Shaping a nanobody against a Planosporangium anti-sigma factor antagonist

The starting design is a 122-residue nanobody that sits against several loops and helix ends of its target, an anti-sigma factor antagonist from Planosporangium. All structures and binding effects here are computed estimates that only experiments could confirm.

Target sequence: MATPRTFLLVDEQAGDPDGDTVLRIRGELDLSTAEQLRAAAAPYLTAGGRLVLDLSEVTFCDSTGLAVLVGFHKRLAASGGGLELYAPVQRVRHLLHITGLNRVFRVRTEGEEAAPR

Starting nanobody: QVQLVESGGGSVQAGGSLRLSCAASGSTFGIYSMGWYRQAPGKQRELVAAIDSDGETGYADFVKGRFTISRDNAKNTVYLQMNSLKPEDTAVYYCKATRRLSSDYFDFKKYWGQGTQVTVSS

Predicted starting complex, target first:
Amino acid sequence: MATPRTFLLVDEQAGDPDGDTVLRIRGELDLSTAEQLRAAAAPYLTAGGRLVLDLSEVTFCDSTGLAVLVGFHKRLAASGGGLELYAPVQRVRHLLHITGLNRVFRVRTEGEEAAPR
Amino acid sequence: QVQLVESGGGSVQAGGSLRLSCAASGSTFGIYSMGWYRQAPGKQRELVAAIDSDGETGYADFVKGRFTISRDNAKNTVYLQMNSLKPEDTAVYYCKATRRLSSDYFDFKKYWGQGTQVTVSS
């Protein structure tokens, strides 16, 4: 059996200059990818406004991955911004539920309208 | 209402330095997060550097220590010191001010300046 390989790709989505910053994340969120995710998001944590993480292609997330997201939430809140998680797959939504973090994060499902601005 | 006016742009040789200023008019400058963004022709506007109301900073990866953002709340001004400029830094640079109005709805007020041109010759 081959050893699973973990990876992470982070893309800033093209957007309206007045719109939210959207980072599309693909792959796995764990110890091996945590620092890459922190580095990719870091510039956006102090700019204010809403940072959207598109999690629709995140296939795995463990407690280390969640800790990174909690850190983003706290840092954005301190800067007067906010974190939104977009379209996490069922496996990730279940993890948020069993950890209670579904009550911490703003989570939006695919097709759901963003909160009023 | 906040109005933002950028200044300090111009032409410089590669390796040179420029200091951009963004002067804000209106009330309550100190509660805003401030950012510098840039847009090169044919490219999307991208974040360069940001500084929040507490003075914490963030920089895009391409900055690599070459630029420094700062704010002077007494003068309602944010600055971008740009050193070791490269031709790829050529763009219009925009100042942005942002604050959250309410945590219940993630409402934000956002204001942009009109931009200042930076041109770096090789």
């Amino acid at each position: 059996m081959a050893t699973p390989r973990t990876f992470l790709l982070v893309d800033e989505q093209a957007g309206d200059p007045d719109g939210d910053t959207v980072l599309r994340i693909r792959g796995e969120l764990d110890l091996s990818t945590a620092e890459q995710l922190r580095a990719a998001a870091a510039p956006y944590l102090t700019a204010g406004g809403r940072l959207v993480l598109d999690l629709s292609e995140v296939t795995f997330c463990d407690s280390t991955g969640l800790a990174v997201l909690v850190g983003f939430h706290k840092r954005l809140a301190a800067s007067g911004g906010g974190l939104e998680l977009y379209a996490p797959v069922q496996r990730v939504r279940h993890l948020l539920h069993i950890t209670g973090l579904n009550r911490v994060f703003r989570v939006r499902t695919e097709g759901e309208e963003a909160a009023p601005r | 209402q906040v109005q933002l006016v950028e200044s300090g742009g111009g032409s410089v040789q590669a390796g040179g330095s420029l200091r951009l200023s963004c002067a804000a008019s209106g009330s309550t400058f100190g509660i805003y997060s401030m950012g510098w963004y840039r847009q090169a022709p044919g490219k999307q506007r991208e974040l360069v550097a940001a500084i929040d109301s507490d003075g914490e900073t963030g920089y895009a990866d391409f900055v690599k220590g070459r630029f420094t953002i700062s704010r002077d709340n007494a003068k309602n001004t944010v600055y971008l010191q740009m050193n070791s400029l490269k031709p790829e830094d050529t763009a219009v640079y925009y100042c942005k001010a942002t604050r959250r109005l309410s945590s219940d709805y993630f409402d934000f007020k956002k204001y942009w300046g009109q931009g200042t041109q930076v041109t770096v010759s090789s």

Numbering runs sequentially along each chain, without an antibody scheme. The nanobody's CDR3 lies across target residues G48 to R50, G80, G81 and R106. Its CDR1 reaches target S79, and its CDR2 meets T46, A47, R75 and S79. The framework adds contacts around target P17 and P43. Every substitution is in the nanobody, and each variant is compared with the template, the best design so far.

Q: What do D104E and F108L do together in CDR3?

A: Predicted affinity falls. D104 only grazes target R106, and E104 finds no lasting partner. L108 touches the same target residues as F108 (G49, R50 and G81), though it may cover them less well than a flat ring. The contacts do not settle which substitution is responsible.

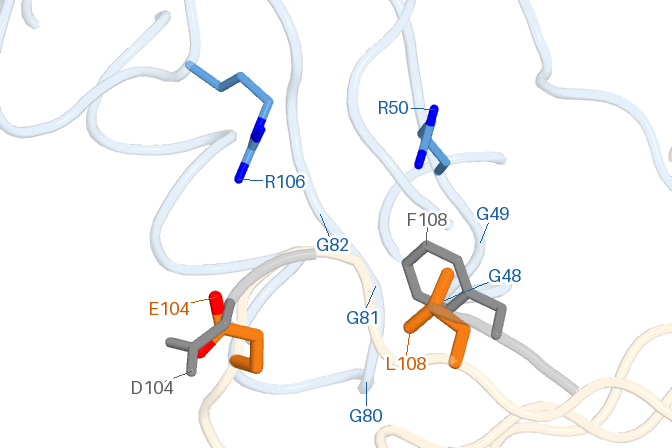
F108L and D104E near target G49, R50, G81 and R106, with old side chains gray, new ones orange and target residues blue. These views use one predicted model apiece and draw its polar contacts as dashes; only those that persist from model to model count as bonds in the text.

Q: How does Y32N in CDR1 fare?

A: It is a better predicted binder and becomes the template. Y32 has no stable contact, whereas N32 rests against target S79 and G80. Nanobody S33 and K96 also gain hydrogen bonds to the backbone of target A47. The smaller residue probably lets CDR1 settle closer.

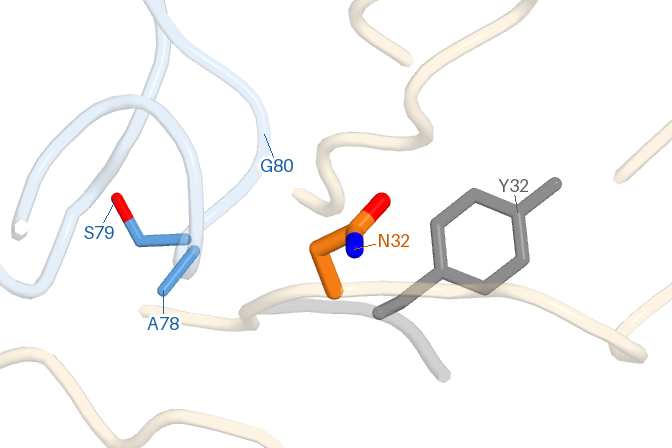
Y32N beside target A78, S79 and G80, with the old binder overlaid on the new pose.

Q: What follows from T98E in CDR3?

A: Predicted affinity falls sharply. In the template, T98 hydrogen-bonds to the backbone of target A47, while the variant cannot be placed reliably on the target. A longer, charged side chain may be hard to accommodate among these glycine-rich loops.

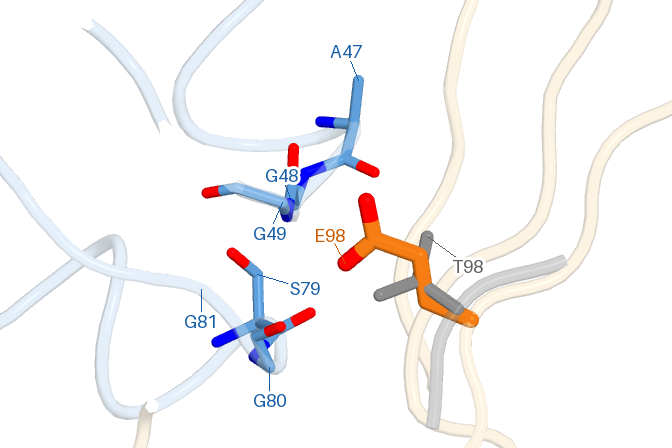
T98E near target A47, G48 and S79, with the variant overlaid on the earlier design's pose.

Q: What happens with D52N in CDR2 and F106W in CDR3?

A: Predicted affinity rises, and both substitutions join N32 in the template. N52 gives up the salt bridge to target R75 but hydrogen-bonds to S79, while nanobody E56 pairs with R75 instead. W106 keeps the phenylalanine's contacts with target R50, G82, L83 and R106, and its larger ring also reaches E84. Nanobody K110 gains a salt bridge to target D20. Either substitution, or both, could account for the gain.

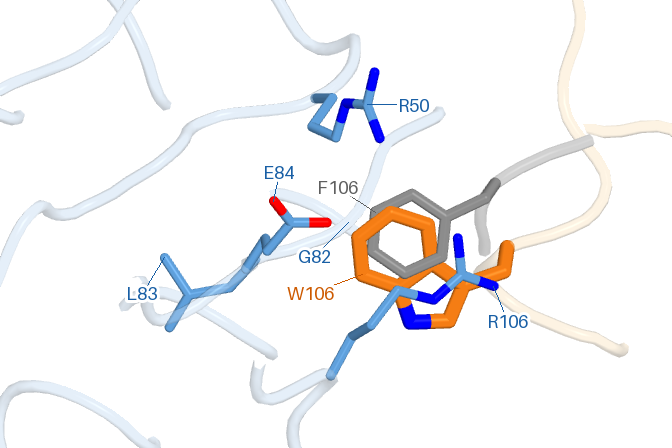
F106W among target R50, G82, L83, E84 and R106.

Q: And A50I in CDR2 with W106Q?

A: This variant is a much poorer predicted binder, with no dependable binding position. Nanobody A50 lies against target T46 and A47, where isoleucine may be too bulky. Glutamine also removes the ring at 106, so the two effects cannot be separated.

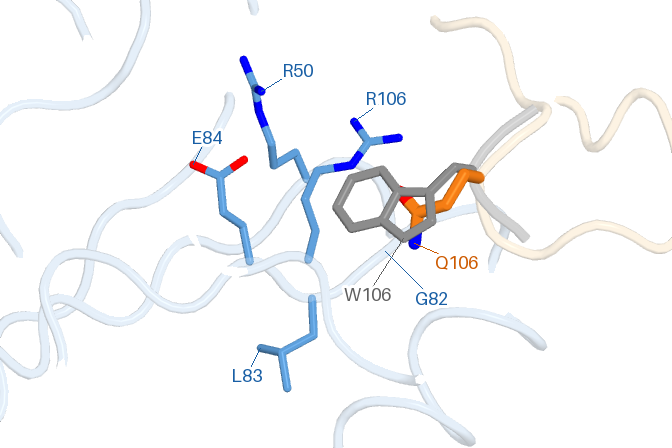
W106Q near target R50, L83 and R106, with the variant overlaid on the earlier design's pose.

Q: What is the effect of R100D and F108Y in CDR3?

A: The pair lowers predicted affinity. R100 hydrogen-bonds to the backbone of target A77, but D100 merely brushes G80. Y108 gains a hydrogen bond to the backbone of target R50 while losing contact with G80. One plausible cost is removing a positive charge near the end of a target helix, where exposed carbonyls suit arginine better than aspartate.

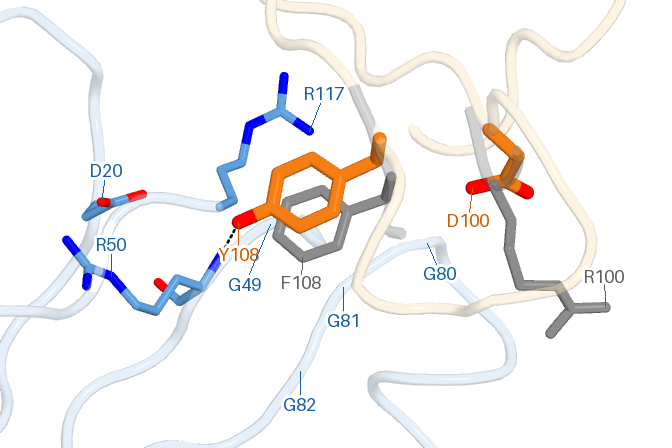
F108Y and R100D near target G49, R50, G80 and G81.

Q: How do Y105W and K110R in CDR3 compare with the template?

A: They give a poorer predicted binder. W105 still touches target H73 but trades A77 for G82. R110 keeps the lysine's links to target D18 and D20, yet comes close to the positive charge of target R50. Repulsion there, or the shifted ring, may explain the loss.

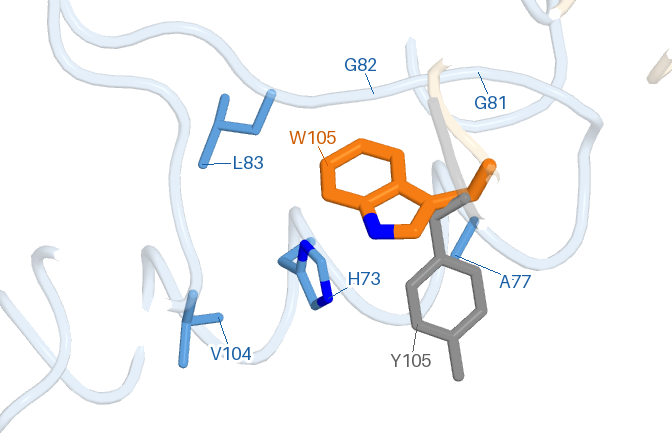
Y105W near target H73, A77 and G82.

Q: What comes of S33R in CDR1 with F108K?

A: Predicted affinity drops steeply, and the modelled placement becomes uncertain. S33 fits against target S79 and hydrogen-bonds to the backbone of T46 and A47, a spot that looks too tight for arginine. K108 would also put a positive charge beside target R50. Either could be disruptive.

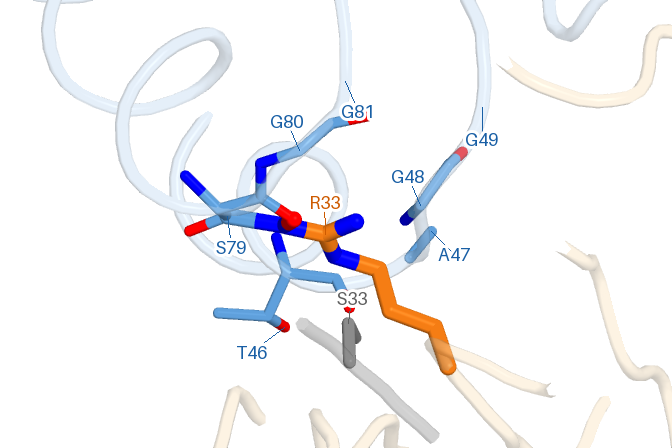
S33R near target T46, A47 and S79.

Q: What if N32Y and W106F restore the original residues at those positions?

A: Predicted affinity falls. Y32 again lacks a lasting contact, and nanobody S33 swaps its hydrogen bonds to target T46 and A47 for one to S79. F106 keeps most of the tryptophan's contacts but misses target G82. This fits the benefit seen for N32 alone, without showing how much W106 adds.

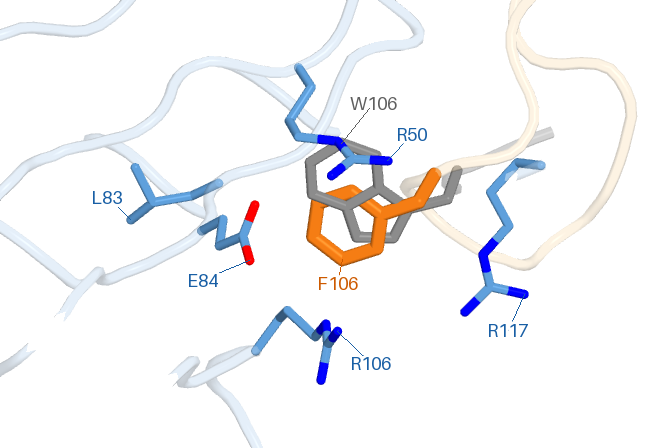
W106F near target R50, L83, E84 and R106, with the old binder overlaid on the new pose.

Q: How does S33N perform alongside Y59W in CDR2?

A: The variant is a poorer predicted binder. N33 keeps the hydrogen bond to the backbone of target T46 and adds one to S79, but loses the one to A47. Nanobody N32 also slips off target G80. Position 59 hardly reaches target P43 with either ring, so the larger residue at 33 is the likelier cause.

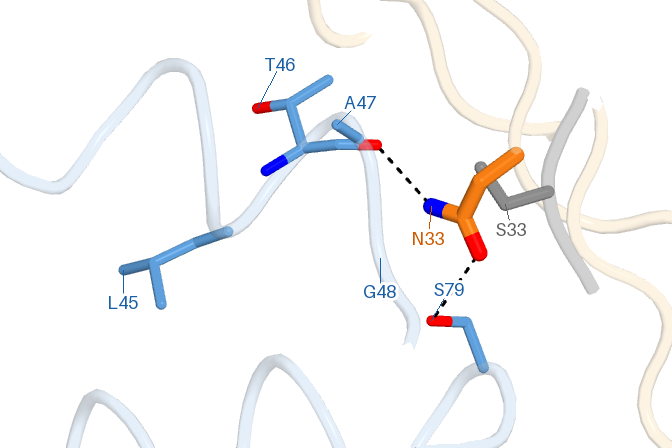
S33N among target T46, A47, G48 and S79.

Q: What does N52I do on its own?

A: It reduces predicted affinity. I52 touches target T46 and S79, but its side chain cannot make the asparagine's hydrogen bond to S79. This suggests that a polar partner suits the spot better than a branched hydrocarbon.

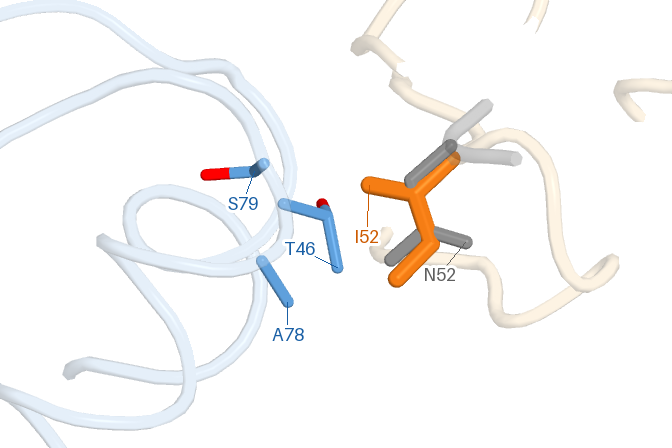
N52I near target T46, A78 and S79.

Q: And S33E on its own?

A: Predicted affinity falls a long way. E33 hydrogen-bonds to the backbone of target G48, but the serine's bonds to T46 and A47 are gone. Nanobody N32 loses target S79, and F108 loses G80. The long, charged side chain appears to disturb the fit of its neighbours too.

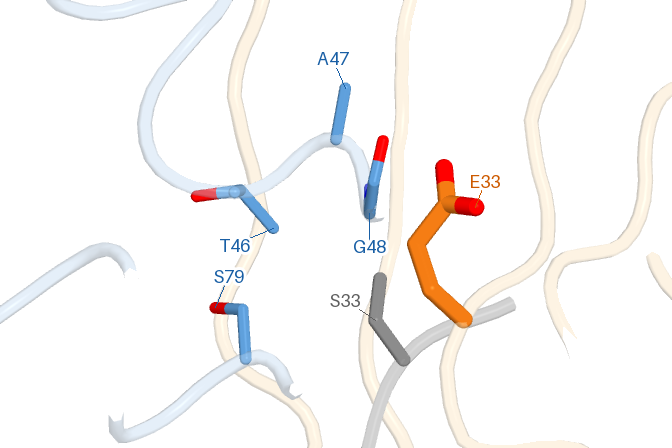
S33E among target T46, A47, G48 and S79.

Q: What results from K96N and F108Q in CDR3?

A: A poorer predicted binder results. K96 hydrogen-bonds to the backbone of target A47 and G48, which the shorter N96 apparently cannot reach. Q108 retains target G49 and R50 but loses G80 and G81. Both substitutions remove contacts, so either may contribute.

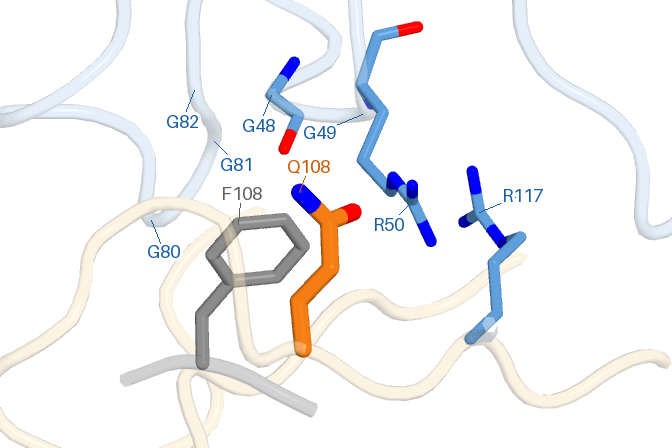
F108Q near target G49, R50, G80 and G81.

Q: What about I51S and Y59Q in CDR2?

A: Predicted affinity is essentially unchanged, and the template stays. Before and after, position 51 only skims target T46 and position 59 only skims P43. Such marginal contacts probably leave little to gain or lose.

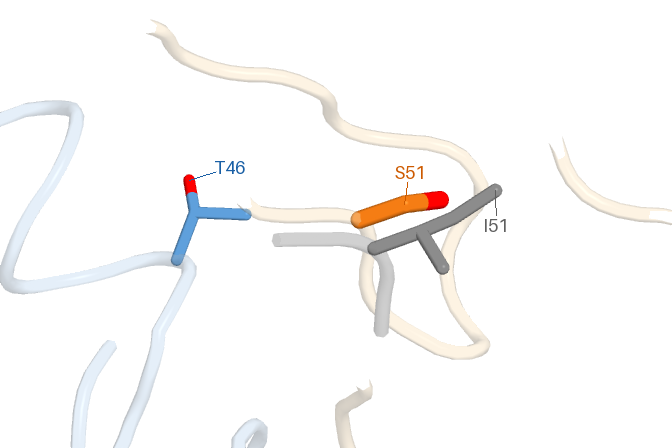
I51S beside target T46.

Q: How does S33N fare when paired with N52Y?

A: This is a far poorer predicted binder, and no trustworthy arrangement of the complex emerges. In the template, S33 and N52 both meet target T46 and S79, so enlarging both may crowd that shared space. N33 still docks when paired with W59, which casts suspicion on the tyrosine or on the combination.

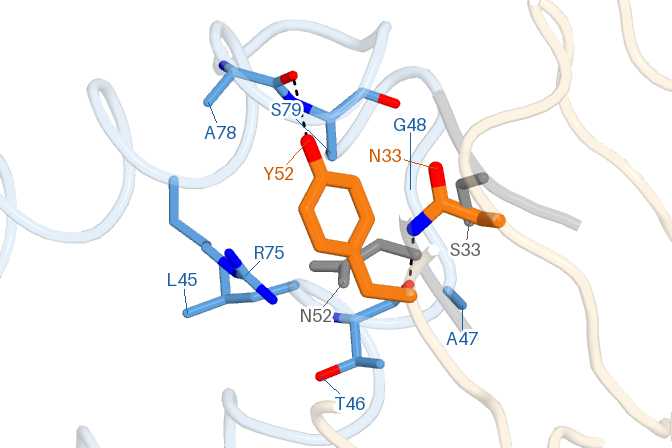
S33N and N52Y near target T46, A47, R75 and S79.

Q: What do T98V and W106G do?

A: Predicted affinity holds about level, so the template is kept. V98 replaces a hydrogen bond to the backbone of target S79 with contacts to G49 and G80. G106 loses nearly everything the tryptophan touches, but nanobody Y105 gains hydrogen bonds to target H73 and the backbone of L83. These gains may compensate. A ring at 106 is therefore dispensable in this setting, which makes I50 the stronger suspect in the A50I and W106Q variant.

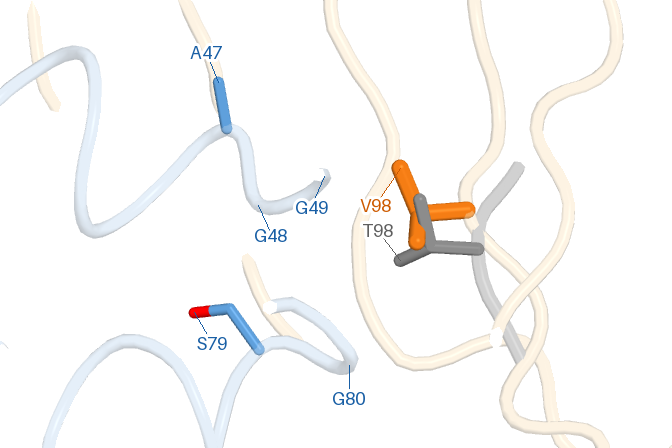
T98V near target G49, S79 and G80.

The best design overall carries Y32N, D52N and F106W. It is a far better predicted binder than the starting design, with moderate confidence in its modelled interface.

Final nanobody: QVQLVESGGGSVQAGGSLRLSCAASGSTFGINSMGWYRQAPGKQRELVAAINSDGETGYADFVKGRFTISRDNAKNTVYLQMNSLKPEDTAVYYCKATRRLSSDYWDFKKYWGQGTQVTVSS

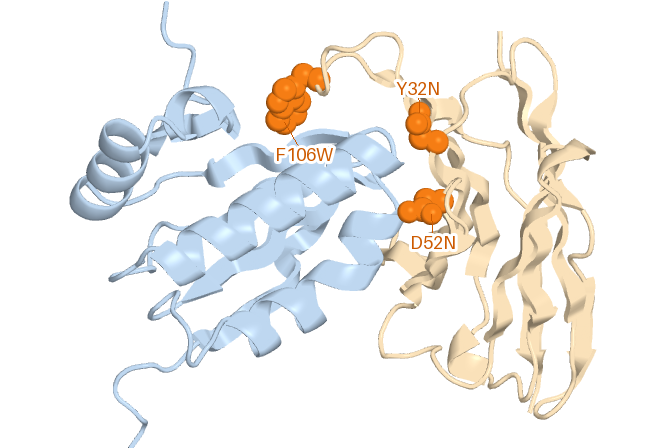
The whole final complex, with the target pale blue, the nanobody pale orange and side chains that differ from the start as orange spheres.

The predictions favor a close fit to the target's exposed backbone at T46 to G49 and S79 to G81. On the nanobody, that means compact polar residues: asparagine at 32, the clearest individual gain, serine at 33 and asparagine at 52. Position 98 suits a small, uncharged side chain. Evidence from paired substitutions also supports keeping A50 small, K96 and R100 long enough to reach the target backbone, and F108 against target G49, R50, G80 and G81.

Around this core, the favored design pairs nanobody E56 with target R75 and K110 with target D20, and lays Y105 against target H73. Tryptophan at 106 covers a broad patch, though its loss can apparently be offset, and positions 51 and 59 seem tolerant. The predictions argue most clearly against glutamate at 33 or 98 and isoleucine at 52. More tentatively, they discourage other enlargements at 33, 50 or 52, and bringing positive charge closer to target R50.